Designing a minibinder for a Rep_fac_C domain-containing protein

The target is a Rep_fac_C domain-containing protein from Strongyloidea, possibly just one domain of it.

Target sequence: MKRIELQVNYDDEGLNALLFTAQGDMRQALNNLQCTVTAYNYVSSENVLKVCDEPHPQLMANMLTLCAQQNVKEAAQIIHDFYRMGYSPEDIISNMFRVSKTVSLPEYVKMEFMKEIGLCHMRISEGLSSLLQLSGLVAKLCAVETK

Starting binder, 82 residues: MSKAVLELLKIRRKTEKILKKSEVPTESEVIDFMSEVMDEVNEIEAFIKNGDDDDAEIVKKVFEEFEEQLEDIIEKLIKQVD

Structure prediction before any mutation:
């Protein structure tokens, strides 16, 4: 990697975004890298996320932090904004689960969040309503006791 | 009469109760309302998913229209929380 990639312009946030979007698949990581270089000539987190068409992880982390503060209004707004931007409910919930593993919250909160997110993901895959499921998930996350 | 119709009635009653209040709902009231309503919604969706008869198709059509109204109500309740 080091010698082969010296001609590629990148930063640390760009490398982290490649790891986030690849989800442990090395072929996916290399494909995303190639697409990012082809499209933008620079591997930044913004460029990788645009190529991969993923919700921005920091904005999703902000949403989860708002849920921990029981701020249902602002948390729901972030999710509805992702939906209006054209992200599928599957894309939103998959992104949310990955972010929930690393968000800066107490471990027991993260465990409860991952449980609720996983249950909602299963329902979205099998259910009739996707936006309603996301709105309901935000409420369920806000209902998790943080103390 | 199916269980799904009962769940629709429960949602309707809860929705009327929260909308009947003249004051702005608290965040806790909205969170509790949405959590309880989603339990009933999940029951209805399970019935529709498992059904391949005429009753499940009827419930599906009724629920799809109701779902849109419910999403609008939830969005308004969330925006009213200050």
């Amino acid at each position: 990697m080091k010698r082969i990639e010296l001609q590629v312009n990148y930063d640390d946030e760009g490398l982290n975004a490649l790891l986030f979007t690849a989800q442990g698949d090395m072929r996916q990581a290399l494909n995303n890298l190639q697409c990012t270089v082809t499209a933008y000539n620079y591997v930044s987190s913004e460029n990788v996320l645009k190529v991969c068409d993923e919700p921005h992880p920091q904005l999703m982390a902000n949403m989860l932090t708002l849920c921990a503060q029981q701020n249902v209004k602002e948390a729901a707004q972030i999710i509805h904004d992702f939906y209006r931007m054209g992200y599928s409910p599957e894309d939103i919930i998959s992104n949310m689960f990955r972010v929930s593993k690393t968000v800066s919250l107490p471990e027991y909160v993260k465990m409860e969040f991952m449980k609720e997110i996983g249950l909602c993901h299963m329902r979205i895959s099998e259910g009739l309503s996707s936006l309603l499921q996301l709105s309901g998930l935000v409420a369920k996350l806000c209902a998790v006791e943080t103390k | 009469m199916s269980k799904a119709v009962l769940e629709l009635l429960k949602i309707r009653r809860k929705t009327e109760k929260i909308l009947k209040k003249s004051e702005v709902p608290t965040e806790s009231e909205v969170i509790d309302f949405m959590s309880e309503v989603m339990d009933e919604v999940n029951e209805i969706e399970a019935f529709i998913k498992n059904g391949d008869d005429d009753d499940a198709e009827i419930v599906k059509k009724v629920f799809e229209e109701f779902e849109e109204q419910l999403e609008d109500i939830i969005e308004k309740l969330i925006k009213q929380v200050d």

The site is mostly helical. It spans the target's Q70 to A76 and R123 to A143, including loop residues L128 and S129, and faces helices 2 and 3 of the binder. All structures and binding outcomes here are computed, not measured. Each trial makes replacements in the best design so far, the incumbent. Residues belong to the binder unless identified as the target's.

1. Q: What do M34Q and M38F do in helix 2? A: They are expected to reduce affinity. Q34 trades methionine's packing on target S135 for a backbone hydrogen bond. F38 reaches target R123 and K140 but leaves target L132, as does V41. Poorer coverage of that leucine may explain the loss.

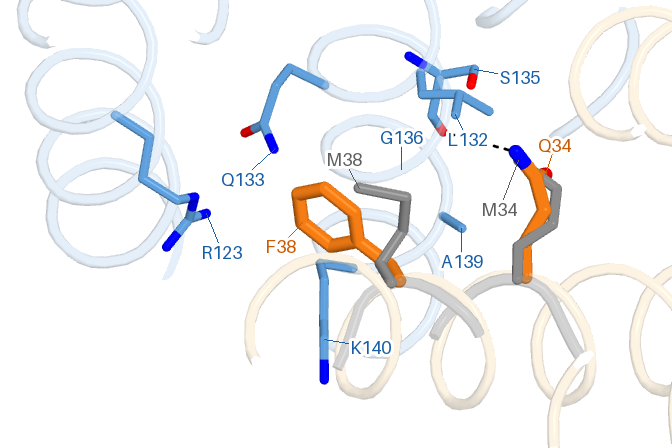
M34Q and M38F near target L132, S135 and K140, with old side chains gray, new ones orange and target residues blue. The close-ups each come from a single predicted structure, whose polar contacts are dashed; the text goes by what most predictions agree on, which may be fewer bonds.

2. Q: How do I31M, E45Y and E71L fare? A: This variant is far less likely to bind, by the model. Originally I31 rests against target Q70, V72, C142 and A143, while E45 and E71 donate or accept hydrogen bonds at the interface. No reliable pose emerges to show what replaces these contacts.

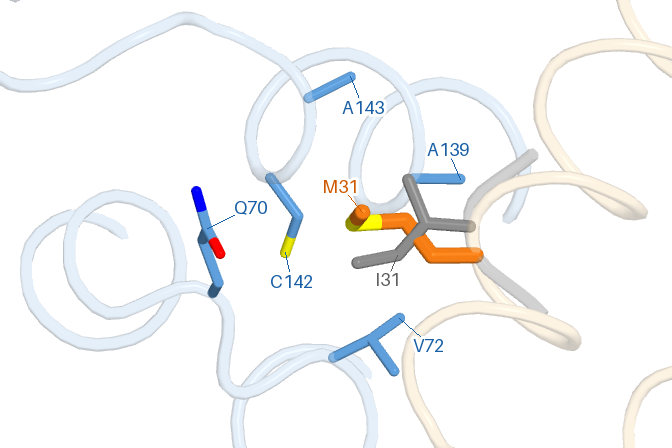
I31M beside target Q70, V72, C142 and A143.

3. Q: What follows from I78L in helix 3? A: The binder is predicted to bind more tightly, and this becomes the incumbent. Isoleucine touches target K73 and A76; leucine keeps A76 and reaches target V72, while V81 settles against target K73. Branching farther from the backbone probably suits this nonpolar patch.

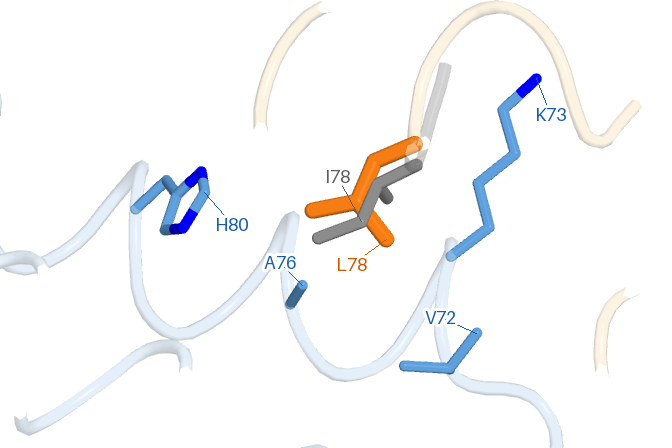
I78L with target V72, K73 and A76.

4. Q: What about D39Q with E71W? A: The pair is predicted to bind more weakly. W71 spreads across target I79, H80, Y83 and L131, but neutral Q39 gives up the salt bridge to target K140, and I31 loses target Q70, C142 and A143. The bulky ring may gain its contacts by shifting the binder.

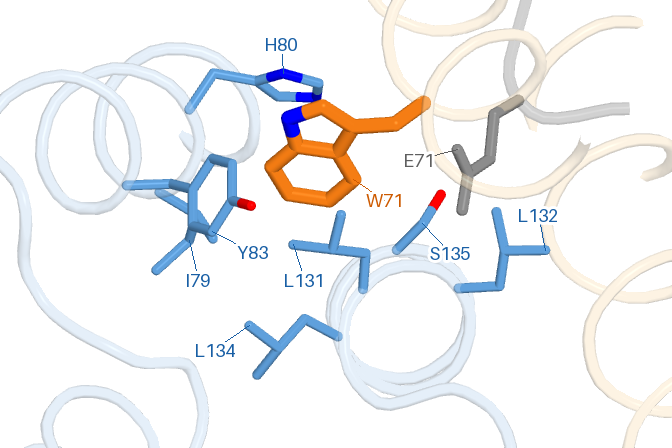
E71W among target I79, H80, Y83 and L131.

5. Q: What is the effect of E67V and E71L in helix 3? A: Together they are expected to enhance affinity, and both join the incumbent. The glutamates' hydrogen bonds to target S130 and the target L132 backbone disappear. V67 packs against target S129 and L132, L71 against target L131 and L132, and E45 gains a hydrogen bond to target S129. Nonpolar side chains plausibly cover these leucines better than charged ones.

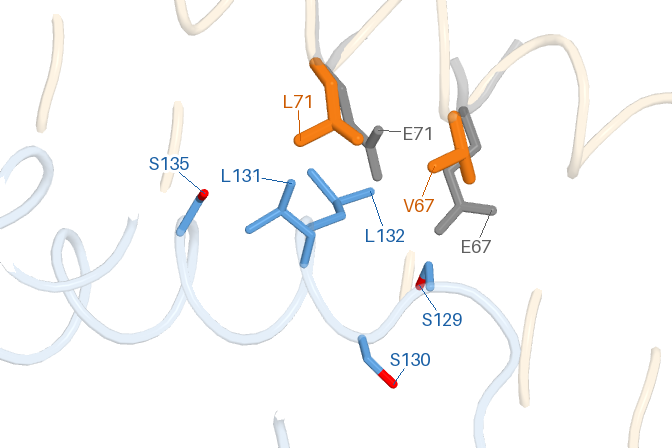
E67V and E71L near target S129, L131 and L132.

6. Q: How does the model judge I31L, N42W and L71I? A: Binding becomes much less likely. The replacements alter I31's contact near target V72, N42's hydrogen bond to target Q133 and L71's packing on target L131 and L132. The resulting pose is too uncertain to identify a cause.

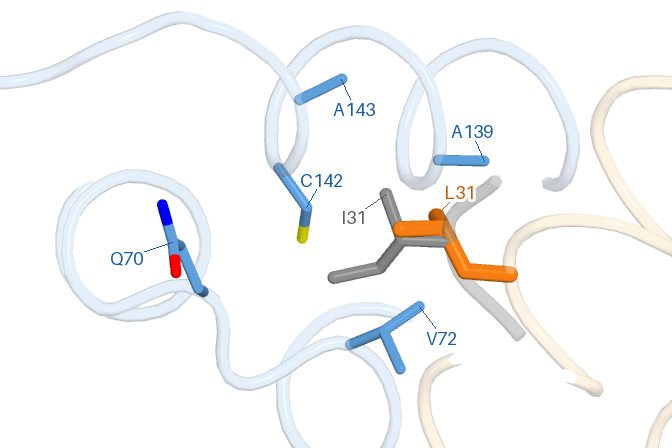
I31L beside target V72, C142 and A143.

7. Q: What happens with E45N, L71E and K79W? A: Weaker binding is predicted. The shorter N45 loses glutamate's hydrogen bonds to target L128, S129 and Q133. E71 regains its bond to the target L132 backbone but returns charge to a nonpolar patch. W79 bonds to target K73 only through backbone. The lost network is a plausible cause, though not an isolated one.

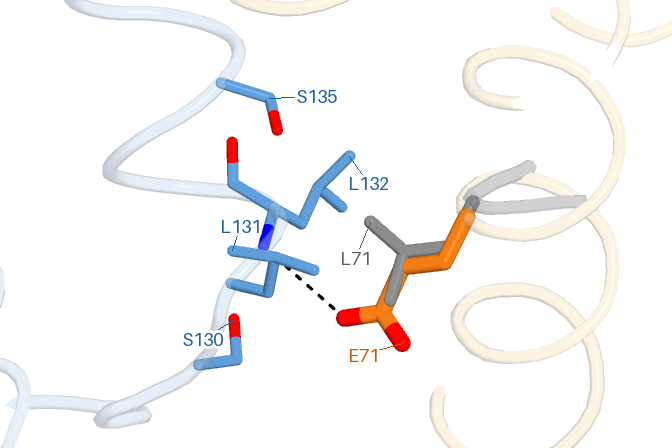
L71E next to target L131 and L132.

8. Q: What does E29Q do in helix 2? A: Predicted affinity is about the same, so the incumbent stays. Neither side chain makes lasting contact with the target, which probably makes the charge unimportant.

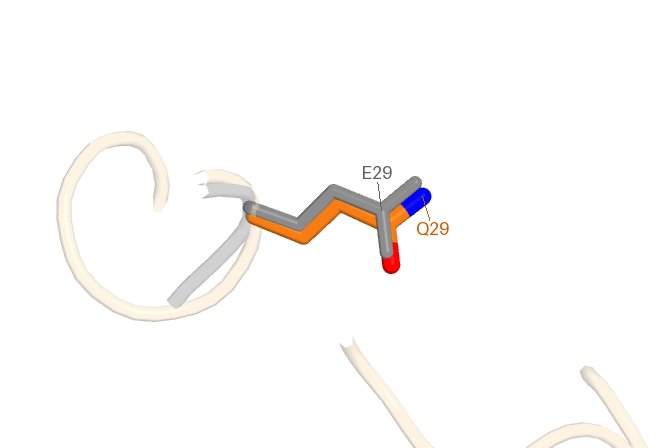
E29Q, with no target residue close enough to draw.

9. Q: And F63H in helix 3? A: Expected affinity hardly moves, and F63 is retained. Both rings only graze target S129, suggesting little preference between them at this edge.

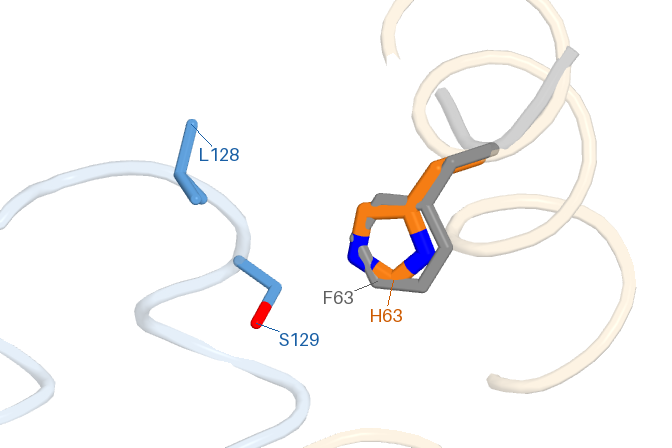
F63H near target L128 and S129.

10. Q: How do V41Y and V67W perform? A: They are expected to reduce affinity sharply. Both rings keep the valines' contact with target L132 and extend to target L128. Y41 hydrogen-bonds to the backbone of target S129, while E45 loses its bond to that serine. The rings may crowd the loop.

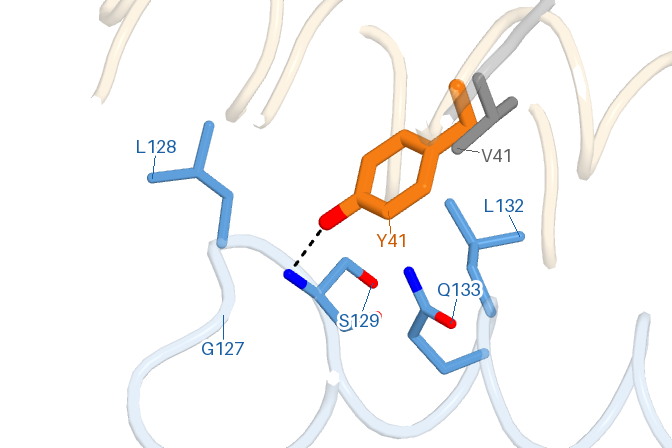
V41Y with target L128, S129, L132 and Q133.

11. Q: What comes of M34F and L71Y? A: The variant is predicted to bind far more weakly. F34 loses methionine's packing on target S135 and only brushes target A139. Y71 keeps leucine's partners and adds a hydrogen bond to the target L132 backbone, but L78 slips off target V72. Rigid rings may seat the helices poorly.

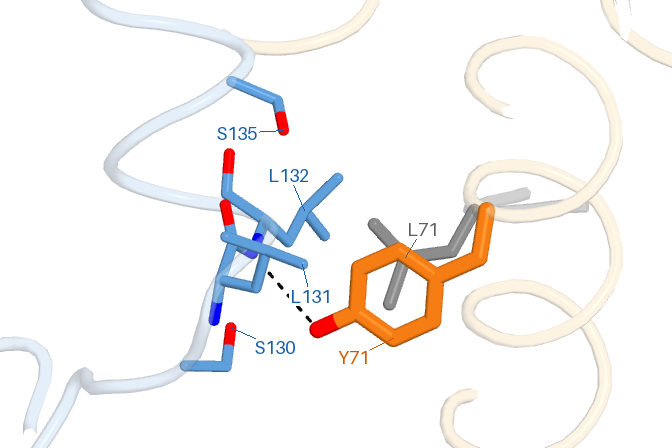
L71Y beside target L131, L132 and S135.

12. Q: What do V41M, N42Y and E45S do in helix 2? A: By the model, binding is far less likely. M41 still touches target L132 and Y42 target R123, but the hydrogen bonds from positions 42 and 45 to target Q133 vanish, along with those to the neighboring loop. Dismantling this polar network is the likeliest explanation.

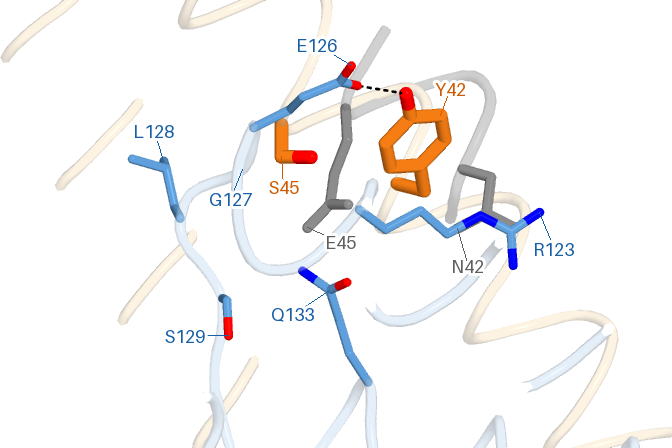
N42Y and E45S near target R123, S129 and Q133.

13. Q: What is the result of E27D? A: Predicted binding is essentially unchanged, and E27 stays. Glutamate lies against target V72, whereas the shorter aspartate merely skims it, so that contact seems dispensable.

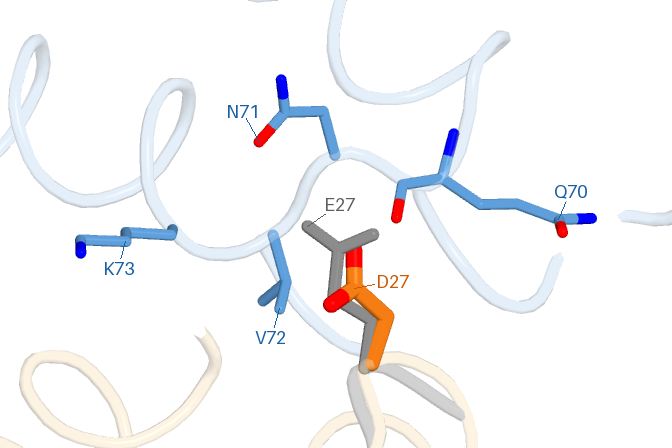
E27D near target Q70, N71 and V72.

14. Q: How do M38Q, K49L and I74Y fare? A: Tighter binding is predicted, and all three enter the incumbent. Q38 keeps target Q133 and G136 but releases target L132. Y74 packs against that leucine and target S135, where isoleucine made only a glancing contact. L49 exchanges a salt bridge with target E126 for added packing on target L128. Better coverage of the leucines may be responsible, but no replacement can take sole credit.

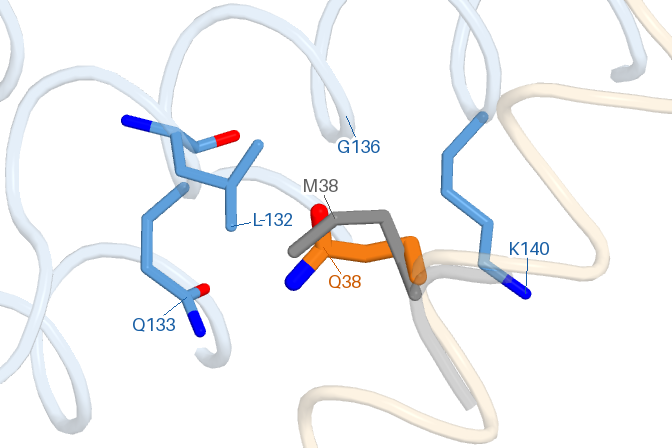
M38Q with target L132, Q133 and G136.

15. Q: What happens with V30A, L78E and V81T? A: The model finds binding much less likely. V30 had only skimmed target V72, but L78 and V81 had packed against the patch formed by target V72, K73 and A76. Charge at 78 probably suits it poorly, although no trustworthy pose confirms this.

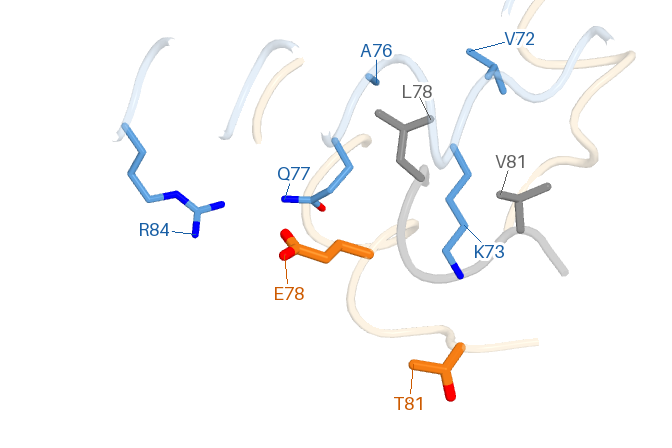
L78E and V81T, overlaid on the incumbent's pose, near target V72, K73 and A76.

16. Q: What do E27D and D32K do in helix 2? A: Expected affinity holds level, and neither is kept. Position 27 only grazes the target with either acid, and position 32 has no persistent contact with either charge.

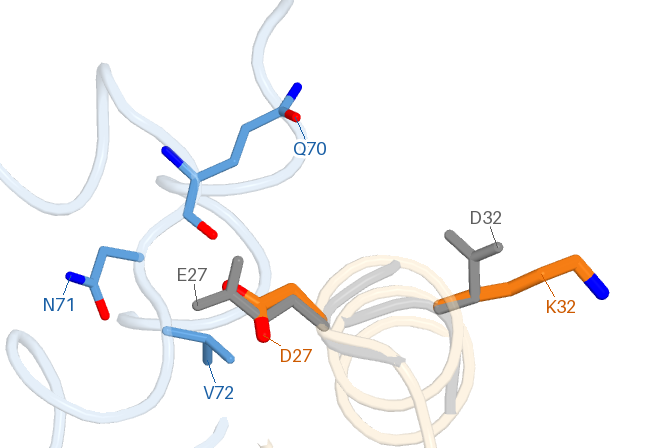
E27D and D32K, with target Q70, N71 and V72.

The best design comes from trial 14. It carries M38Q, K49L, E67V, E71L, I74Y and I78L, has a confidently modelled interface, and is predicted to bind far more tightly than the start.

Final sequence: MSKAVLELLKIRRKTEKILKKSEVPTESEVIDFMSEVQDEVNEIEAFILNGDDDDAEIVKKVFEEFVEQLLDIYEKLLKQVD

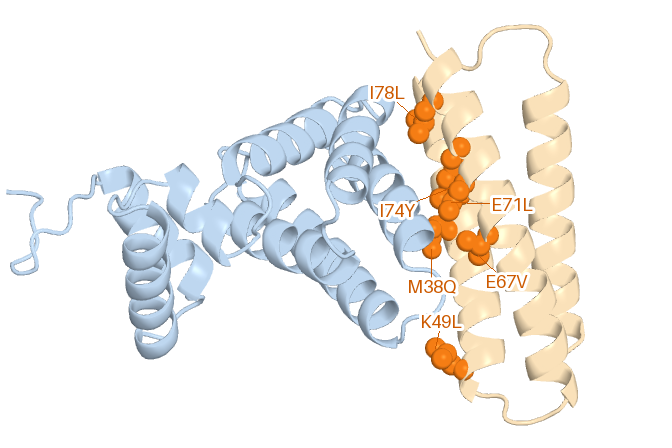
The final complex, with the target pale blue, the binder pale orange and replaced side chains as orange spheres.

What does this target want? The predictions favor nonpolar coverage of target L128, L131 and L132, supplied by V41, I48, L49, V67, L70, L71 and the ring of Y74. Near target V72 and A76, they favor leucine at 78, the only gain traced to a single replacement. They also support keeping I31 and M34 against the target's last helix, D39 paired with target K140, and N42 and E45 hydrogen-bonded to target Q133.

The predictions discourage aromatic rings at 34, 38, 41, 42, 67 and 71, charge at 71 or 78, and shorter side chains at 45, though all were tested alongside other replacements. Positions 27, 29, 32 and 63 appear tolerant of the replacements tried.